Student: The target is a bacterial response regulator transcription factor: MVTLRAAGEQSERQQGGNQALIEPLSERELEVLQLVAAGLSNREISERLFLALSTVKGHNRNIYDKLQVQRRTEAIARARELGIL
The starting antibody Fv, numbered sequentially along each chain: VH: EVQLQESGPSLVKPSQTLSLTCSVTGDSITSNSWSWIRKFPGNKLEYMGYIDFRGNTYYHPSLKSRISITRDTSKNQYYLQLNSVTTEDTATYYCASGRDMVWGAGTTVTVSS VL: DIVLTQSPATLSVTPGDSVSLSCRASQSVDDQLHWYQQKSHESPRLLIKYADDLVSGIPSRFSGSGSGTDFTLSINSVETEDFGMYFCQQNYGSPDTFGGGTKLEIK

Predicted structure:
């Protein structure tokens, strides 16, 4: 569990890294990316966030485009490099 | 718009090192990930590995002891080295972009005495 | 390695027929499954990415479906330029793998 203070610090780093992108990830795209990094399938993400599966897949496509990657592992690695994760 | 072209020898002797070059136009080598894929006689495709936009490499486990993928940002090129080849390495070799999933024309390499 | 099994190995059809090509993964690849076409003497061309996302410039008669382990490429009303090899690829698990291909040929 992240403490309230640690949660605030993580949120500031994530937003700073996100704003460094040419096209920043949306709030929903950030939520999806965090769950992807946690190892959830798209179906599990759709259930967790109460989204249609097609909506989750659309978010993934946008995340990959904005991070300029093709693979889940590349997306995770690039996001960690940028401080978004 | 991104275009890839393989170049290198068409014949390599067993136990030697296979060295191929991929020349890239329409994109910067540091702005994408770059792959090597080969097609064996009989139409079997094998993903050999890639180099990502930061220069980190990822290799097929069966090739890890003999493969090297590198890049030269000033020439906008990336390279395959495959050591200790055998006749089983005879294939058509392709370079490919990760973001665009575009392939080069391919180059056929025969490993023979 | 995640094994991708394509079936049938060869599919003989008449132009105008509608067909479905199967790709089955040995374990879930979620939706990280891509379809390529390779015609004689050409390099592979991406048709479908992420199971069902039709690539810009690819005719709408091509479509993809599936998730997890079972995937289908459909061609509605096959045209003469569609004959050739079709491969699936997964990039969910390391290493990336390809299916063995389906040859679409004229009956």
């Amino acid at each position: 569990m992240v403490t309230l203070r640690a949660a605030g610090e993580q949120s500031e780093r994530q937003q700073g890294g996100n704003q460094a992108l040419i096209e920043p990830l949306s709030e929903r795209e950030l939520e999806v990316l965090q769950l992807v990094a946690a190892g959830l399938s798209n179906r599990e993400i759709s259930e967790r966030l109460f989204l249609a599966l097609s909506t989750v897949k659309g978010h993934n496509r946008n995340i990959y485009d904005k991070l300029q990657v093709q693979r889940r592992t590349e997306a995770i690695a690039r996001a960690r490099e940028l401080g978004i994760l | 718009e991104v275009q890839l072209q393989e170049s290198g020898p068409s014949l390599v002797k067993p136990s030697q090192t296979l060295s191929l070059t991929c020349s890239v136009t329409g994109d910067s080598i540091t702005s994408n990930s770059w792959s090597w894929i080969r097609k064996f006689p009989g139409n079997k495709l094998e993903y050999m590995g890639y180099i990502d936009f930061r220069g980190n490499t990822y290799y097929h486990p069966s090739l890890k002891s003999r493969i090297s993928i590198t890049r030269d940002t000033s020439k906008n090129q990336y390279y395959l080295q495959l050591n200790s080849v055998t006749t089983e390495d005879t294939a058509t070799y392709y370079c490919a972009s990760g973001r665009d999933m575009v392939w080069g024309a391919g180059t056929t390499v025969t490993v023979s005495s | 390695d995640i094994v991708l099994t394509q079936s049938p190995a060869t599919l003989s059809v008449t132009p105008g027929d509608s067909v479905s090509l199967s790709c089955r993964a040995s374990q879930s690849v979620d939706d990280q499954l891509h379809w390529y076409q390779q015609k004689s003497h050409e390099s592979p061309r991406l048709l479908i990415k992420y199971a069902d996302d039709l690539v810009s410039g690819i005719p709408s008669r091509f479509s993809g479906s599936g998730s997890g382990t079972d995937f289908t490429l459909s061609i509605n009303s096959v045209e003469t330029e569609d004959f050739g090899m079709y491969f699936c690829q997964q990039n969910y698990g390391s290493p990336d793998t390809f299916g063995g291909g389906t040859k679409l040929e004229i009956k």

Tutor: Every structure and effect here comes from a prediction model, with no binding measured.

Student: Does D to R at position 30 of the light chain make this a weaker binder?

Tutor: Yes, much weaker, by prediction. Light D30, in CDR-L1, lies against the target's S41 and hydrogen bonds to N42, including its backbone. With arginine, the model cannot place the antibody reliably. A long, positive side chain probably suits this spot less than a short hydrogen bond acceptor. The starting design remains the baseline.

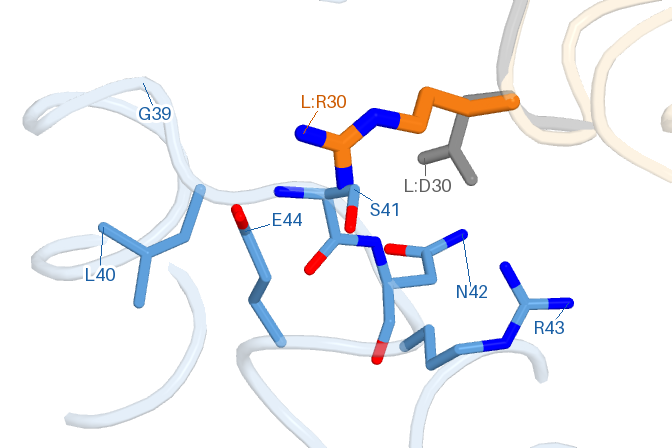
Light D to R at position 30 on the earlier pose near target S41 and N42, with the old side chain gray, the new orange and the target blue. The close-ups each come from a single predicted structure, whose polar contacts are dashed; some don't hold up in repeat predictions, and the text doesn't count them.

Student: Do heavy R to K at position 54 and light D to L at position 30 leave binding intact?

Tutor: No, predicted binding is badly impaired, and no dependable pose emerges. Heavy R54, in CDR-H2, forms a salt bridge with target E81. Lysine keeps that charge, whereas leucine cannot make light D30's side-chain hydrogen bonds. I suspect the leucine, but this variant cannot separate them. Both are dropped.

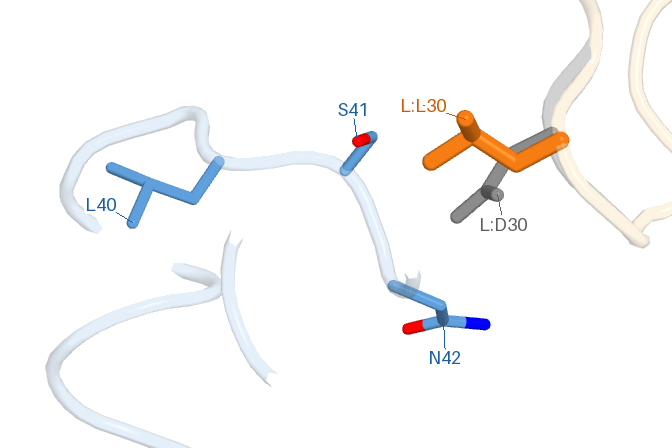
Light D to L at position 30, laid onto the earlier pose beside target S41 and N42.

Student: Beneficial, detrimental or neutral: heavy S to P at position 97 with G to E at position 98?

Tutor: Neutral, as modelled. Both original CDR-H3 residues only graze target Q70. Proline makes no lasting contact, while glutamate rests against Q70 and pairs with target R71. Heavy R99 replaces heavy M101 against Q70, and light D30 loses a hydrogen bond to N42. Gains and losses may cancel, and the baseline stays.

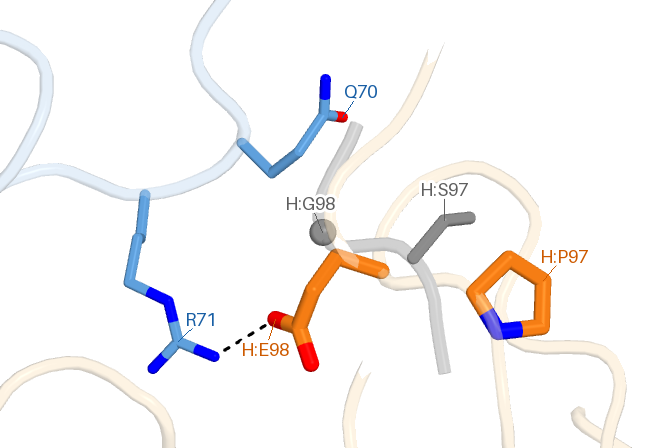
Heavy S to P at position 97 and G to E at position 98, with target Q70 and R71.

Student: Tell me what light D to N at position 31 does to affinity.

Tutor: It lowers predicted affinity and leaves the pose uncertain. Light D31, in CDR-L1, hydrogen bonds to target N42 and touches K57. Asparagine has nearly the same shape, so the missing negative charge beside that lysine is the likely cause. We keep the aspartate.

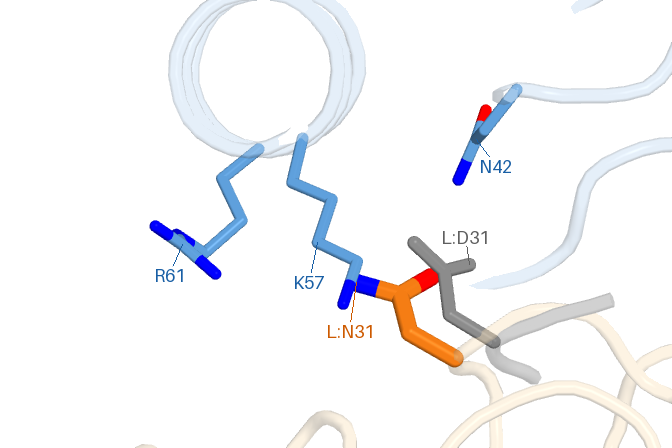
Light D to N at position 31, with target N42, K57 and R61.

Student: Up, down or flat: binding after heavy W to N at position 34 and light S to D at position 94?

Tutor: Up, in the prediction. Heavy position 34, in CDR-H1, has no regular target contact either way. Light position 94, in CDR-L3, goes from none to nestling against target T73 with a hydrogen bond. Elsewhere, heavy R99 gains a salt bridge to target D65, and light Y50 loses its bond to the Q70 backbone. The T73 contact is a plausible cause, though neither change is tested alone. Both enter the baseline.

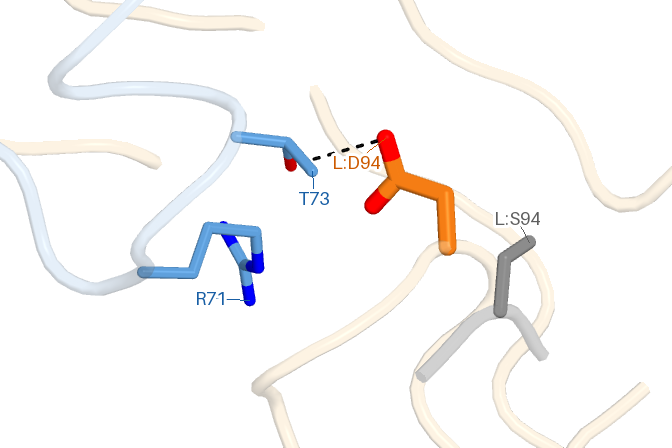
Light S to D at position 94, with target R71 and T73.

Student: Is the binder weaker with light Y to E at position 92?

Tutor: Yes, it is predicted to be weaker. The CDR-L3 tyrosine lies against target R72. Glutamate makes a salt bridge there instead, but light D94's hydrogen bond to T73 disappears. An exposed charge pair may be worth less than a broad ring against the arginine. The tyrosine stays.

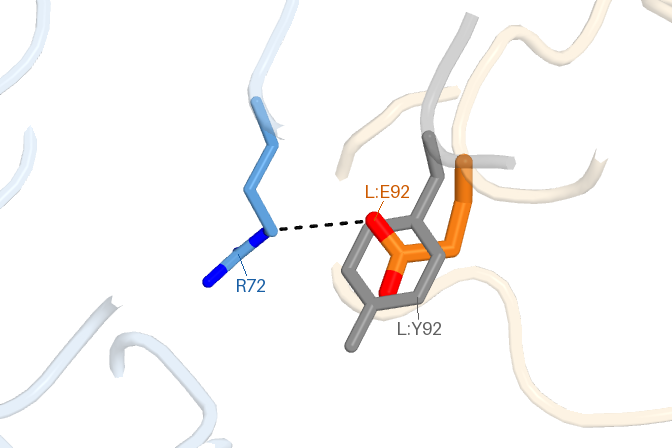
Light Y to E at position 92, with target R72.

Student: Does heavy N to G at position 32 leave binding intact?

Tutor: Yes, and predicted binding improves. This CDR-H1 position only brushes target Q68 and Q70, before and after, while light Q32 and Y50 lose their packing against target Y64. The contacts don't explain the gain; glycine may let the loop settle more easily. It joins the baseline.

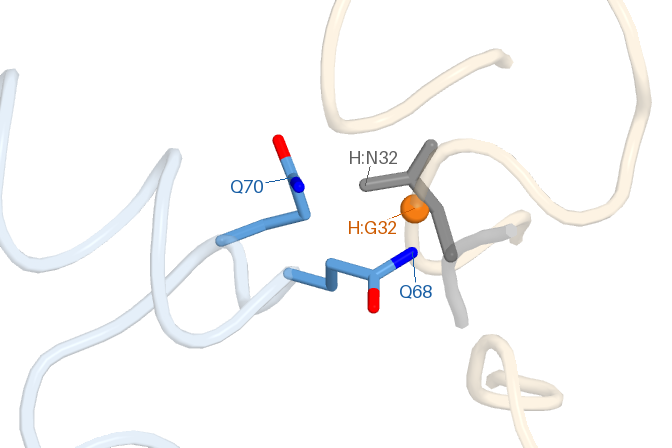
Heavy N to G at position 32, with target Q68 and Q70.

Student: Which label fits heavy G to V at position 98?

Tutor: Strongly detrimental, the model says. Glycine skims target Q70, and valine does little more at Q70 and E74. The antibody shifts, and although light D94 picks up target R71, heavy Y47 and Y50 let go of it. Glutamate is tolerated here alongside the proline, so valine's branched, nonpolar shape may matter more than size alone. We keep glycine.

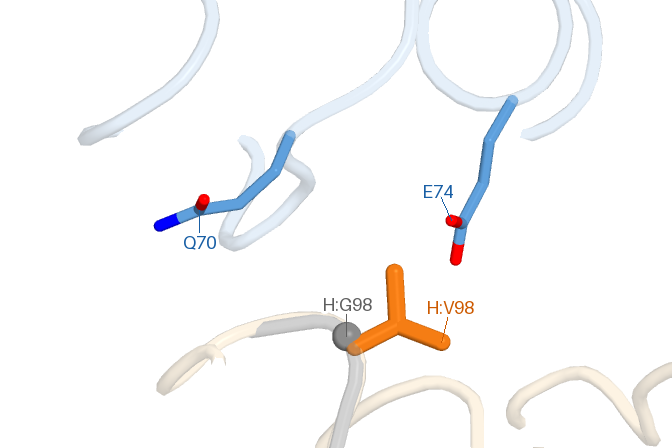
Heavy G to V at position 98 near target Q70 and E74, with the old binder laid onto the new pose.

Student: What does light D to Q at position 96 do to affinity?

Tutor: It sharply lowers computed affinity. Light D96, in CDR-L3, forms a salt bridge with target R71, which neutral glutamine hardly reaches. Heavy Y47's hydrogen bond to R71 goes too, as does light Y92's backbone bond to R72. New contacts with target R72 and Y64 don't compensate, suggesting that the charge pair anchors this region. The baseline holds.

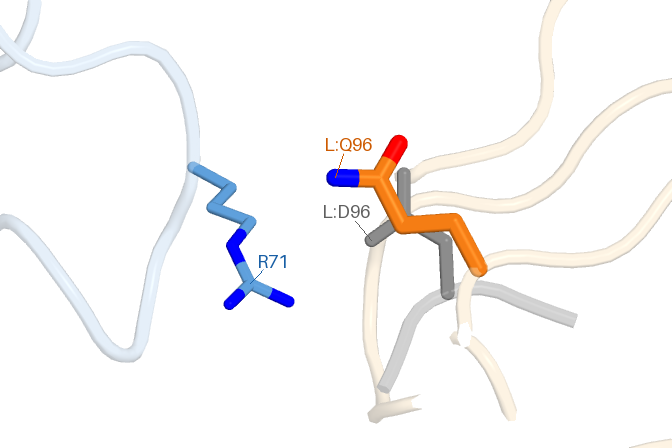
Light D to Q at position 96, with target R71.

Student: Up, down or flat after heavy Y to H at position 58 and light V to Q at position 55?

Tutor: Down, as predicted. Neither position, in CDR-H2 and CDR-L2 respectively, keeps contact with the target before or after. Yet hydrogen bonds to target R72 and T73 vanish while others form at Q68 and Y64. The effect looks indirect and cannot be assigned to either change. Neither is kept.

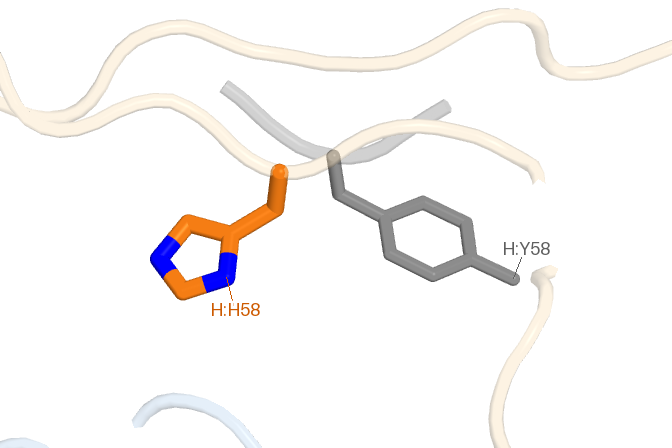
Heavy Y to H at position 58, with no target residue close enough to draw.

Student: Might heavy F to S at position 53 weaken binding?

Tutor: Yes, modelled binding is weaker. The CDR-H2 ring sits against target Q68 and R78, whereas serine only just reaches Q68. It is probably too small to cover those long side chains, so phenylalanine stays.

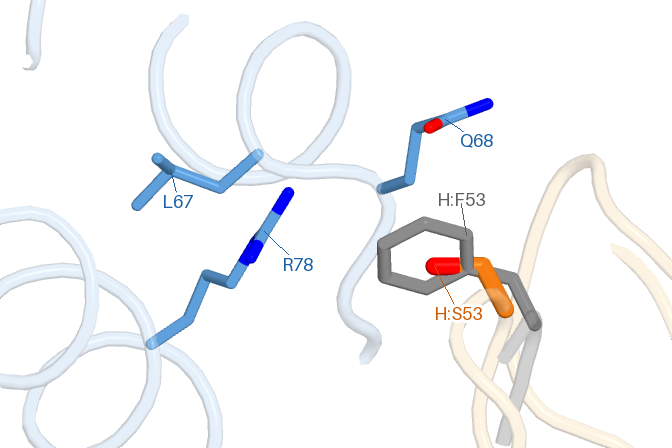
Heavy F to S at position 53, with target L67, Q68 and R78.

Student: Does binding survive light Q to K at position 32?

Tutor: Yes, and it is predicted to strengthen. In CDR-L1, glutamine lightly touches target Y64, and lysine lightly touches both Y64 and N42. Neighbouring light D31 loses its packing against K57. Such faint contacts leave the gain unexplained, but the lysine goes into the baseline.

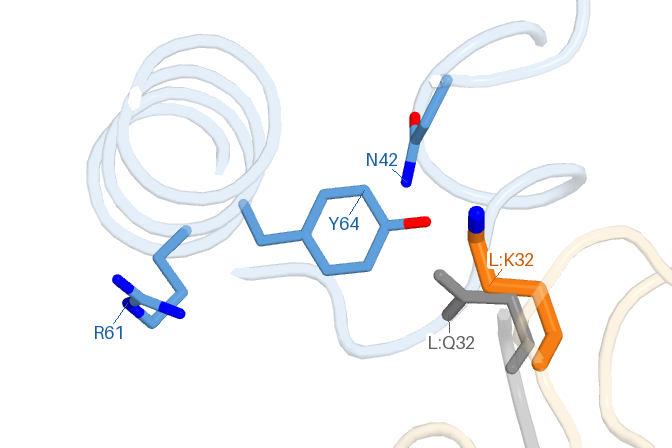
Light Q to K at position 32, with target N42, R61 and Y64.

Student: How would you label heavy S to N at position 33 together with heavy Y to H at position 50?

Tutor: Very detrimental, by prediction. Heavy S33, in CDR-H1, hydrogen bonds to target Q70 and E74. Asparagine keeps the backbone bond to Q70 and the bond to E74, but its side chain merely leans on Q70. In CDR-H2, heavy Y50 lies against target R71 and E74; histidine still touches R71 and hydrogen bonds to E74. Heavy Y47 loses R71, and new polar contacts elsewhere don't rescue the variant. Either change could be disturbing a close fit, and both are dropped.

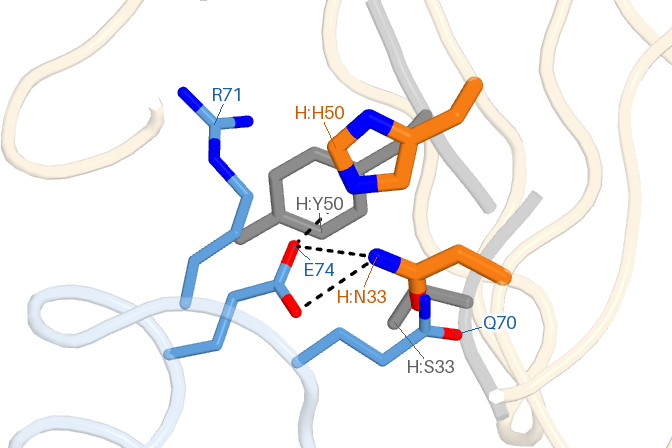
Heavy S to N at position 33 and Y to H at position 50, with target Q70, R71 and E74.

Student: Tell me how light D to S at position 96 affects affinity.

Tutor: Expected affinity falls steeply. The salt bridge to target R71 is gone, and serine makes no stable contact. With both a longer and a shorter neutral residue faring poorly, the negative charge seems to be what counts. Aspartate stays.

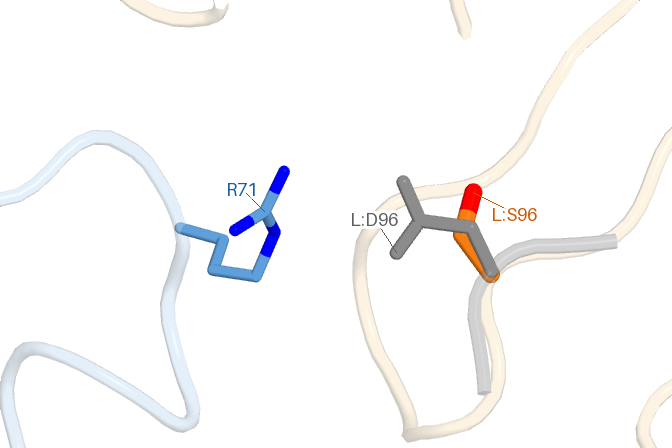
Light D to S at position 96, with target R71.

Student: Up, down or flat with heavy S to Y at position 33 alone?

Tutor: Far down in the model, with no trustworthy pose. Serine's small hydroxyl bonds to target Q70 and E74, and a tyrosine ring probably cannot fit there. Crowding would also be consistent with the asparagine variant. The baseline is unchanged.

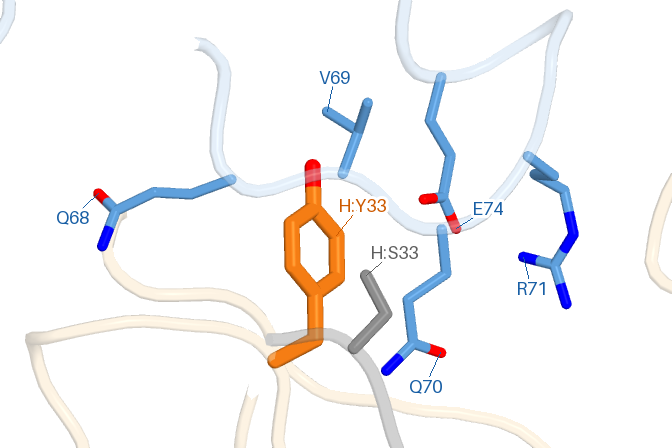
Heavy S to Y at position 33, with target Q70, R71 and E74.

Student: Does heavy D to R at position 52 give a weaker binder?

Tutor: Yes, far weaker as computed. This CDR-H2 aspartate sits at the edge of target E74, so a positive charge might seem attractive, yet arginine yields no reliable pose. Its bulk, or repulsion from target R71, may be responsible. It is not kept.

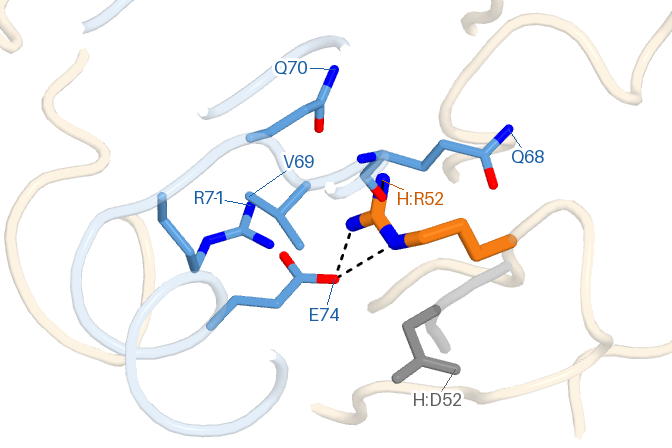
Heavy D to R at position 52, with target Q70, R71 and E74.

Student: Which design is best overall?

Tutor: The one with heavy N to G at position 32 and W to N at position 34, plus light Q to K at position 32 and S to D at position 94. It is predicted to bind far better than the start, with a confidently modelled interface.
Its sequence: VH: EVQLQESGPSLVKPSQTLSLTCSVTGDSITSGSNSWIRKFPGNKLEYMGYIDFRGNTYYHPSLKSRISITRDTSKNQYYLQLNSVTTEDTATYYCASGRDMVWGAGTTVTVSS VL: DIVLTQSPATLSVTPGDSVSLSCRASQSVDDKLHWYQQKSHESPRLLIKYADDLVSGIPSRFSGSGSGTDFTLSINSVETEDFGMYFCQQNYGDPDTFGGGTKLEIK

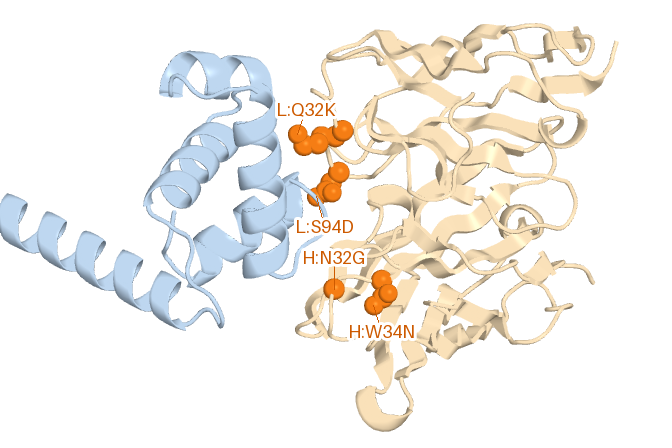
The final complex, target pale blue and binder pale orange, with side chains that differ from the start as orange spheres.

Student: So what does this target want from a binder?

Tutor: The predictions favor a close fit around the target's Q70 and R71 loop and nearby E74. That means an acid at light 96 for R71, supported by heavy Y47 and Y50, and a small hydrogen bonding serine at heavy 33. They favor aspartates at light 30 and 31, facing N42 and K57, and aromatic rings at heavy 53 and light 92, against R78 and R72. The best design also pairs heavy R54 with E81, light D52 with K57 and light D94 with T73, though none is tested alone. Glycine at heavy 32 and lysine at light 32 help for unclear reasons.

The predictions argue against removing the acids at light 30, 31 or 96, placing bulky residues at heavy 33 or 52, putting valine at heavy 98, or trading an aromatic contact for a salt bridge simply because a charge is nearby.